Scientist: The target is a tail assembly chaperone from Proteiniclasticum, or possibly one domain of it: MAKVYDIVNRLKNEKPIIKLTEDRSFQVYTSKNSAILIKGIAEDKDIDEFKRIDMIIEAGLGKEALDLVNELELTIPELTIIVNAIMAAISDIELEEMEKLADEEVKKQRKK

The starting design is a 93-residue minibinder: GEEEEEETEEERERRQERELLEELLELRLRLFAAITIFKNKFAEYYRQGGGAGPGDREEFEKALKEWEEAWEKYKKEFEEELEEDKEEIEKLS

Predicted starting complex, target first:
Amino acid sequence: MAKVYDIVNRLKNEKPIIKLTEDRSFQVYTSKNSAILIKGIAEDKDIDEFKRIDMIIEAGLGKEALDLVNELELTIPELTIIVNAIMAAISDIELEEMEKLADEEVKKQRKK
Amino acid sequence: GEEEEEETEEERERRQERELLEELLELRLRLFAAITIFKNKFAEYYRQGGGAGPGDREEFEKALKEWEEAWEKYKKEFEEELEEDKEEIEKLS
Repeated sequence: MAKVYDIVNRLKNEKPIIKLTEDRSFQVYTSKNSAILIKGIAEDKDIDEFKRIDMIIEAGLGKEALDLVNELELTIPELTIIVNAIMAAISDIELEEMEKLADEEVKKQRKK
Repeated sequence: GEEEEEETEEERERRQERELLEELLELRLRLFAAITIFKNKFAEYYRQGGGAGPGDREEFEKALKEWEEAWEKYKKEFEEELEEDKEEIEKLS
């Protein structure tokens, strides 16, 4: 009989969830394919930044989440929080750590 | 009290344009920062062999190299555009 290596509990079965409103939450697509897609969207110089945000939200949370975000008419800072949350979830770091690292990078770029 | 600044219409329009450009610059910086952090986390994962499943190792290493080259091109172009944006904002100060 073949020996079974049971790694089910060591695989991350649980998808991260982002809560956009009190009643609306969405699973984050954290697969390798989602990460590759988001990287391609992020690096495409031919799309404007608002379109880039839309594409990242759809790639990370799906079309229904994007439709909700557009209905909420969020401010630029609020949209940035959502993008950071998606990136943090895919990168498997806390949102607070993502925001701290992002603040440091912004300061570095502004100094240049 | 009426202690508000007295702006001409032209001065108000310049201030509003500068503020819009600053908001757009902040957005671009925040997106670039998030992408940089994301890329650094995934690049380390791939170099440690985390993405090397079944298949040709040579194809994996080629894809990683192409990814890093595209990133450096994007980063250089972003930094050039950032400098132009900063200069434009300064002209409206």

Where do they meet?

Colleague: On a mostly helical surface. Binder helix 1 lies across hydrophobic target residues, including F50, I53, M87, I90 and M98, while helix 2 reaches target K39, E43 and Q109 through K112. All structures and binding effects here are computed, and only experiments could confirm them. Each variant is compared with the template, the best design so far.

Scientist: Binder K39, in helix 1, has no lasting target contact. What does K39H do?

Colleague: It is predicted to bind more tightly and becomes the template. The histidine rests against the target's own K39, and removing a positive charge beside that lysine probably helps.

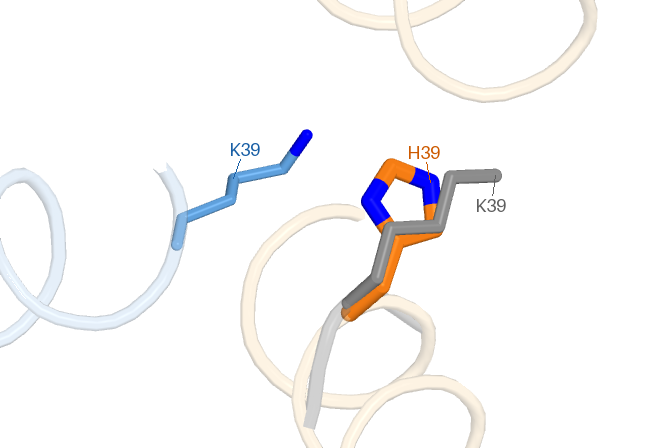
K39H beside target K39, with the old side chain gray, the new one orange and target residues blue. Here and below, any dashes link polar atoms that lie close in one sampled model; the description keeps to bonds found in a majority of the models.

Scientist: In helix 2, binder K86 hydrogen-bonds to the backbone of target Q109. What about K86A?

Colleague: Predicted affinity decreases sharply. Alanine makes no stable contact, and binder E79 also loses its hydrogen bond to target Q109. A long, basic side chain may help secure this end of the target helix.

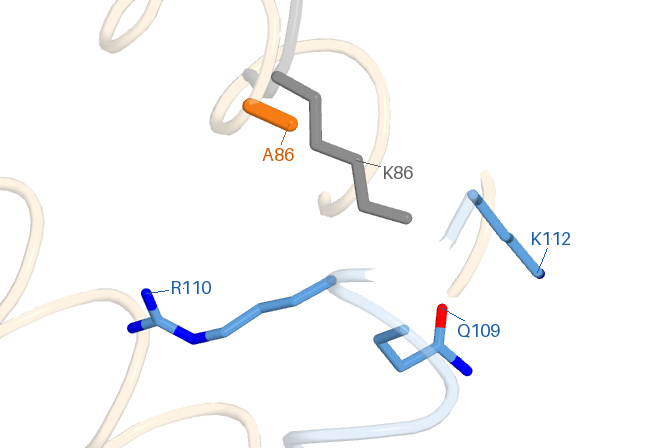
K86A with target Q109, R110 and K112.

Scientist: Binder F32 touches target Q109, while Y74 touches target E43 and hydrogen-bonds to the backbone of A42. Suppose we combine F32L and Y74I?

Colleague: That is computed to be highly unfavorable, and no reliable binding arrangement emerges. Losing aromatic surface on both helices may be responsible, but the replacements can't be judged separately.

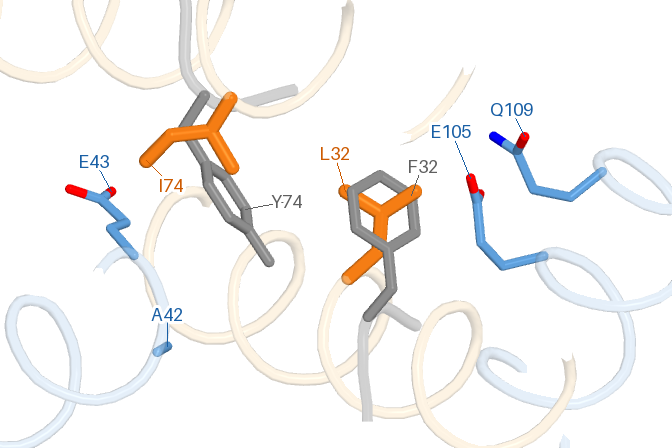
F32L and Y74I overlaid on the template's pose, with target A42, E43, E105 and Q109.

Scientist: Binder W67 only grazes target K39. How does W67E fare with Y74F, at that tyrosine beside target A42 and E43?

Colleague: Predicted affinity increases, and both enter the template. E67 forms a salt bridge with target K39, though it sits near the like-charged E43. F74 still touches target E43, so the tyrosine's hydrogen bond appears dispensable. Either replacement could account for the gain.

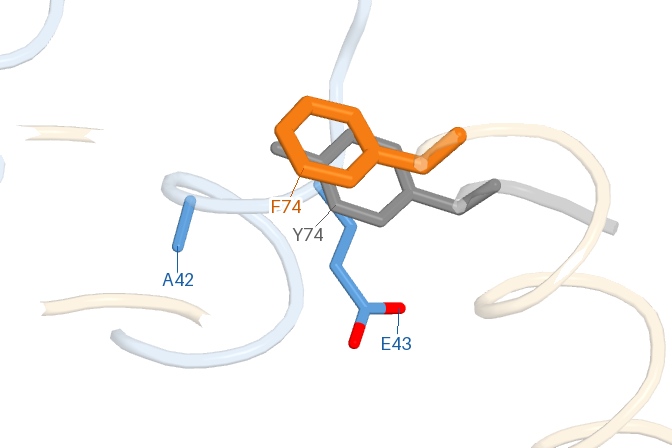
Y74F with target A42 and E43.

Scientist: Consider R28H, F32Q and F38T. Binder R28 forms a salt bridge with target E49, F32 meets target Q109, and F38 nestles among target A35, I38, K39, M87 and I90.

Colleague: This variant is predicted to bind far more weakly, with no dependable placement on the target. Putting a small, polar threonine in F38's largely hydrophobic pocket is a plausible cause, though the other replacements may contribute.

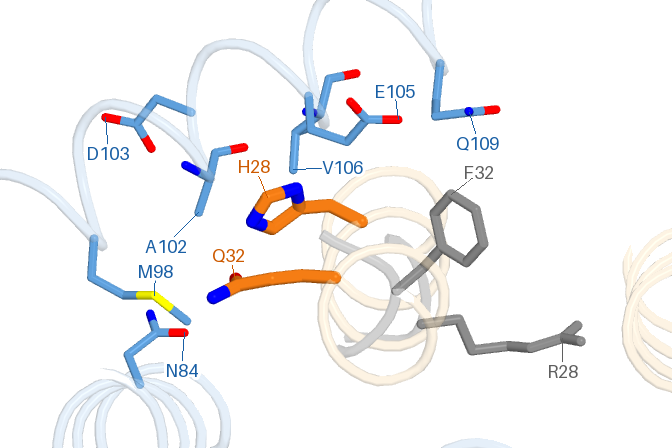
R28H and F32Q overlaid on the template's pose, with target residues including E105 and Q109.

Scientist: Binder I37 sits against target M98, L101 and A102. What happens with I37V?

Colleague: Predicted affinity is about the same, so the template stands. Valine reaches the same residues, suggesting that the extra carbon isn't needed.

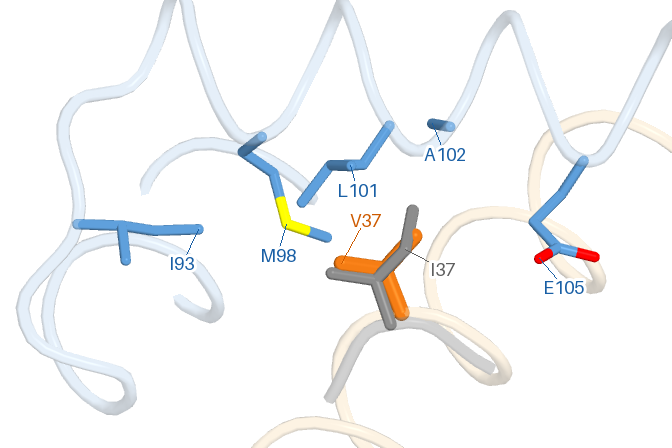
I37V with target M98, L101 and A102.

Scientist: And E77Q, where the helix 2 glutamate touches target K45?

Colleague: It is computed to be neutral. Glutamine keeps that contact, so the charge seems to matter little.

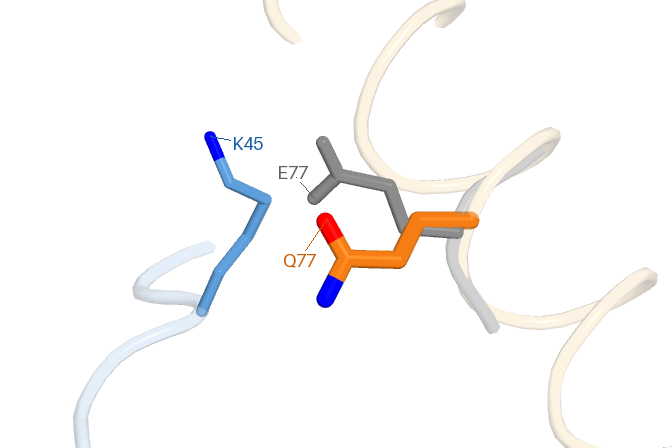
E77Q with target K45.

Scientist: Binder Y46 brushes target K32. What about Y46L?

Colleague: Predicted binding hardly changes. Leucine has no lasting contact, but there was probably little to lose.

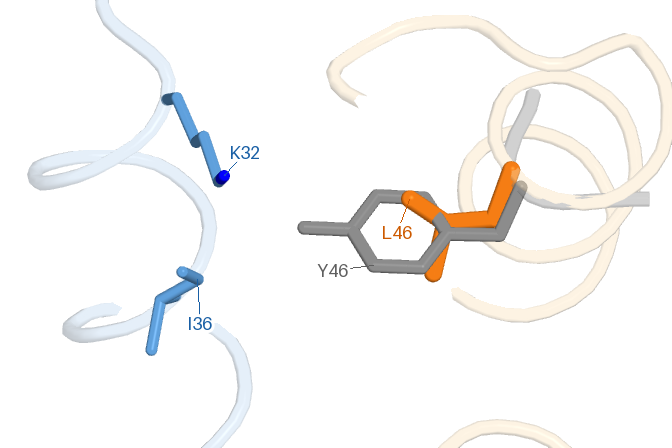
Y46L with target K32 and I36.

Scientist: What does E67Q do, given binder E67's salt bridge with target K39?

Colleague: The variant is predicted to bind about as tightly, and E67 stays. Glutamine still touches target K39. Losing the salt bridge may be offset by relieving repulsion from target E43.

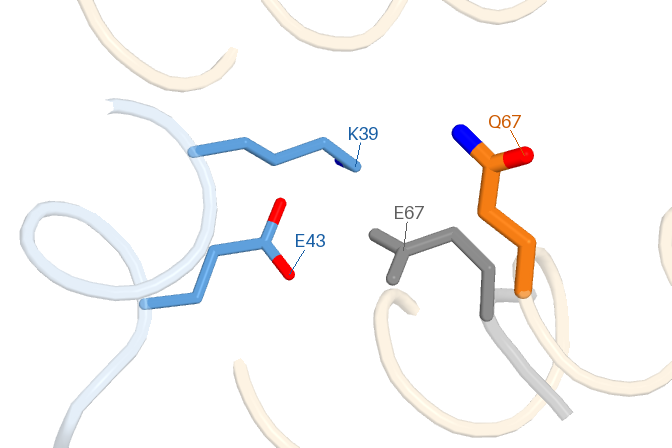
E67Q with target K39 and E43.

Scientist: Back at binder I37, against target M98, L101 and A102, how about I37M?

Colleague: Predicted affinity decreases greatly. Methionine reaches target I93 but leaves A102, and farther along, binder L29 and F32 lose target R110 and Q109. The longer, unbranched side chain may shift how helix 1 sits.

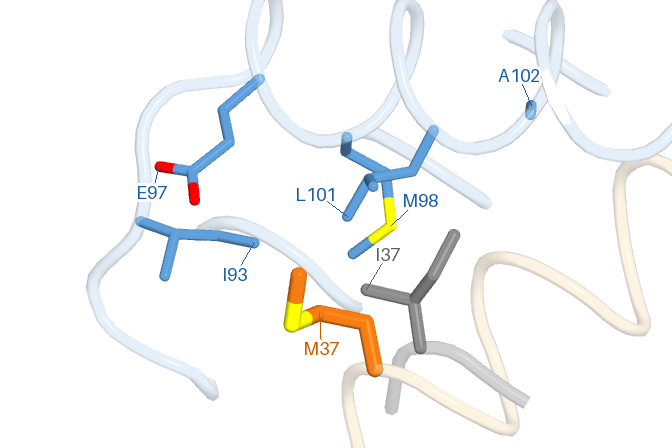
I37M with target I93, M98, L101 and A102.

Scientist: And Y46Q, at the tyrosine that skims target K32?

Colleague: That is computed to make little difference. Glutamine, like leucine, makes no persistent contact, which fits a peripheral position.

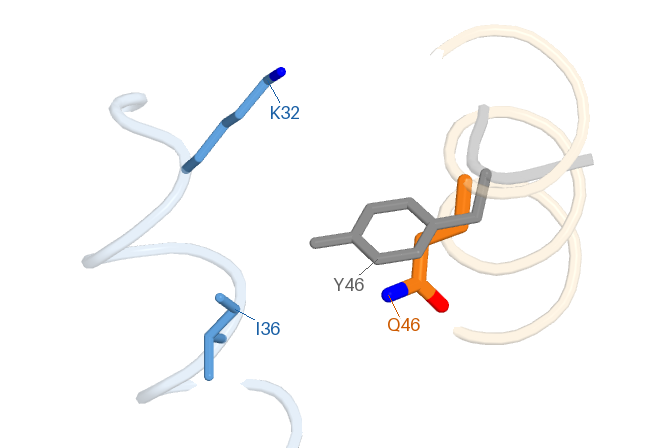
Y46Q with target K32 and I36.

Scientist: Binder L25 grazes target R110, and E79 forms a salt bridge with target K112. What about L25Y with E79P?

Colleague: The pair is predicted to bind more weakly. Y25 has no stable contact, P79 only brushes target K112, and binder K86 loses its bond to target Q109. Proline may disturb helix 2, although its effect isn't isolated.

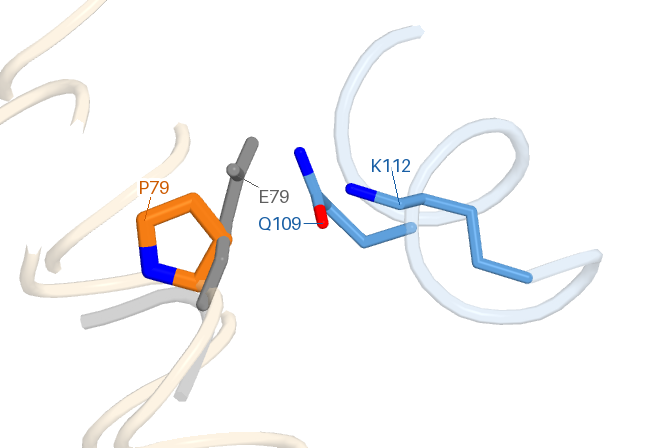
E79P with target Q109 and K112.

Scientist: Binder K86 hydrogen-bonds to the backbone of target Q109 and K112 in this template. How does K86R compare?

Colleague: Predicted affinity is essentially unchanged, and lysine stays. Arginine keeps only the bond to target Q109, but apparently supplies the reach and charge that alanine lacks.

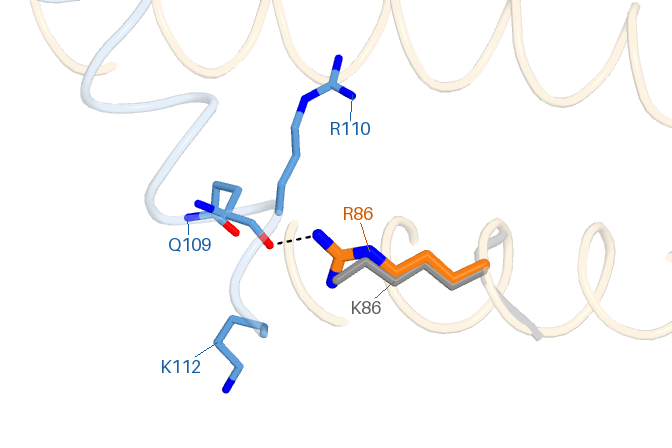
K86R with target Q109, R110 and K112.

Scientist: Take L25I, K41R and E79T. Binder L25 skims target R110, K41 lies against target S91 and I93, and E79 pairs with target K112.

Colleague: Together they are computed to be unfavorable. R41 adds a hydrogen bond to the backbone of target S91, but I25 and T79 make no lasting contacts. Those losses may outweigh the new bond. Threonine is also a poor helix former.

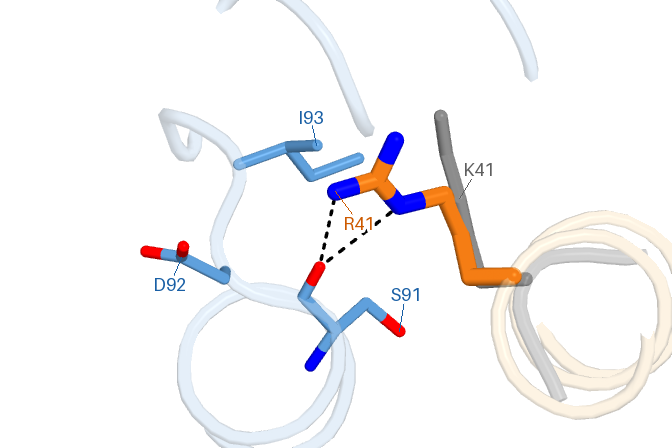
K41R with target S91, D92 and I93.

Scientist: What about I35T, I37V and L82F? Binder I35 touches target A42, I37 meets target M98, L101 and A102, and L82 touches target Q109.

Colleague: This variant is predicted to bind more tightly and becomes the template. Each new residue keeps the same partners, while binder T36 and Y46 gain contact with target E105 and K32, respectively. Binder K86 loses its bond to target Q109. Since I37V alone is neutral in prediction, I35T, L82F or the combination probably matters, but the contacts don't settle which.

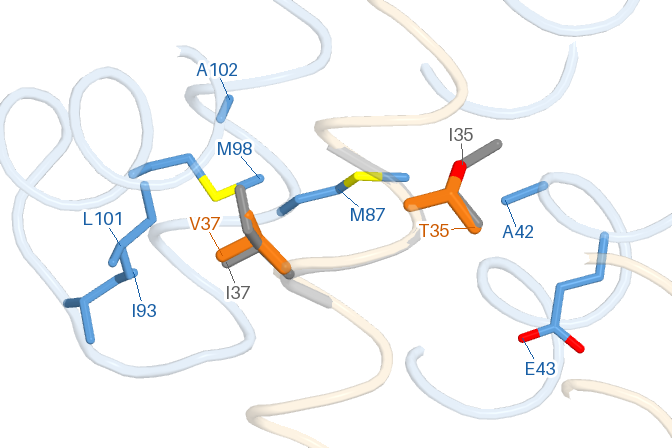
I35T and I37V with target A42, M98, L101 and A102.

Scientist: Binder Y45 and E87 have no stable target contacts, and F78 grazes target Q109. What do Y45R, F78Q and E87A do together?

Colleague: Predicted affinity stays about level, so none is kept. R45 touches target S91 and hydrogen-bonds to the backbone of I90, while Q78 and A87 stay clear. Small gains and losses may cancel.

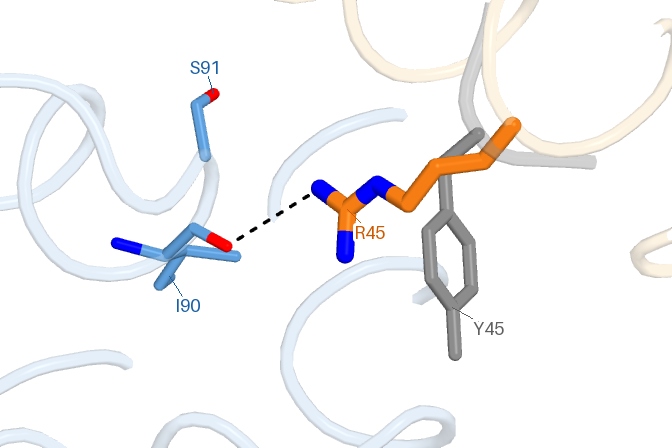
Y45R with target I90 and S91.

Scientist: Binder L27 fits among target E49, F50, I53 and I76, and L29 lies along target V106, Q109 and R110. How about L27A with L29Y?

Colleague: That is predicted to bind much more weakly. A27 only skims target I76 and T80. Y29 hydrogen-bonds to target Q109 but leaves R110, and binder L31, F32 and T36 lose contacts too. Emptying the hydrophobic patch at L27 is a likely cause, though the bulkier tyrosine could share responsibility.

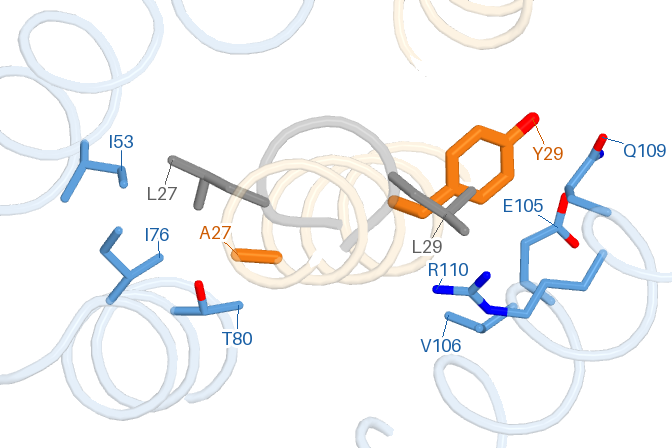
L27A and L29Y with target I53, I76, T80, V106, Q109 and R110.

Scientist: And Y45R alone, where the binder's tyrosine has no lasting contact?

Colleague: It is computed to be neutral. Here arginine merely brushes target I90, so its backbone hydrogen bond seems unreliable.

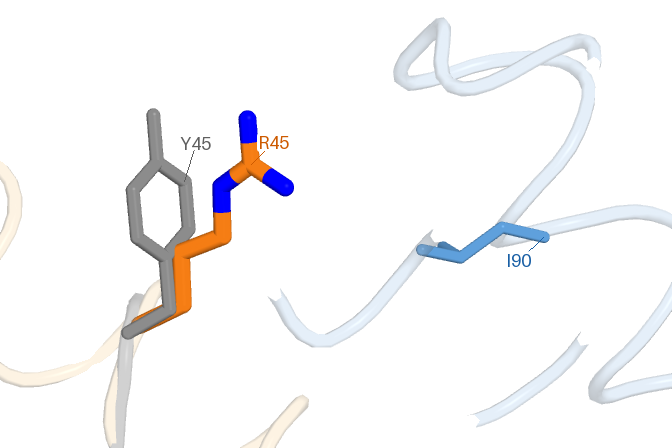
Y45R with target I90.

Scientist: Consider E26A, R28N and E79Q. Binder E26 forms a salt bridge with target R110, R28 touches target E49, and E79 bonds to target Q109 and K112.

Colleague: Predicted affinity barely moves, and the template stands. A26 and Q79 only graze their partners, while N28 hydrogen-bonds to target K45 and E49. Either the lost salt bridges contribute little or the new bonds compensate.

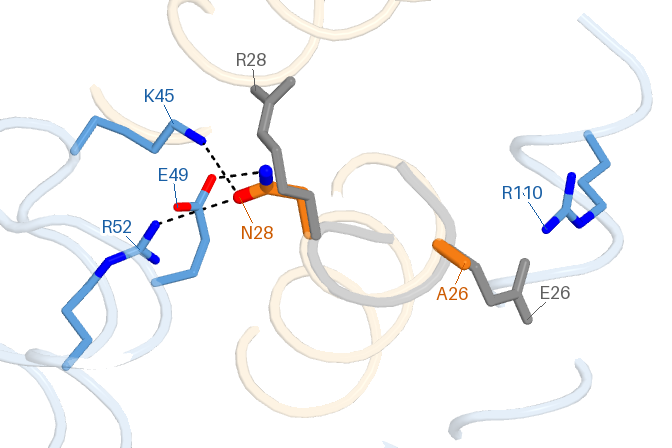
E26A and R28N with target K45, E49 and R110.

Scientist: Which design is best overall?

Colleague: The one carrying I35T, I37V, K39H, W67E, Y74F and L82F. It has a confidently modelled interface and is predicted to bind far more tightly than the start: GEEEEEETEEERERRQERELLEELLELRLRLFAATTVFHNKFAEYYRQGGGAGPGDREEFEKALKEEEEAWEKFKKEFEEEFEEDKEEIEKLS

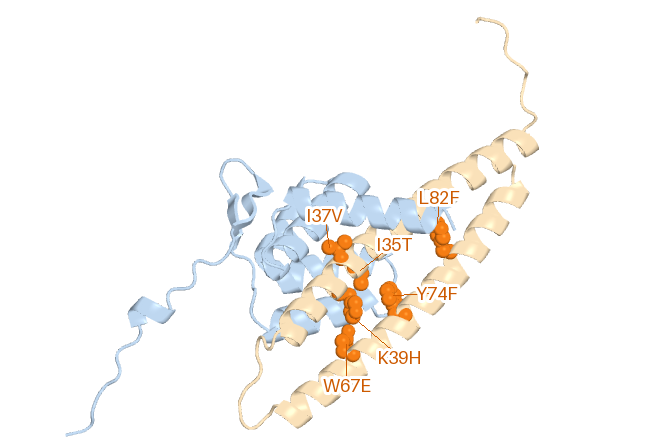
The final complex, with the target pale blue, the binder pale orange and side chains that differ from the start as orange spheres.

Scientist: So what does this target want from a binder?

Colleague: The predictions favor a hydrophobic face on helix 1, with binder L27 and L31 around target I53, F38 against target M87 and I90, and compact valine or isoleucine at 37. They favor histidine over lysine at binder 39, and lysine or arginine at 86 to reach the target backbone. Aromatics at binder 32 and 74, and leucine at 29, look worth keeping, though that evidence comes from combined replacements. Binder 45, 46 and 77 appear tolerant, and 67 accepts glutamate or glutamine. The predictions argue against methionine at 37 and alanine at 86 and, less certainly, against shrinking 27 or 38 or changing 25 alongside proline or threonine at 79.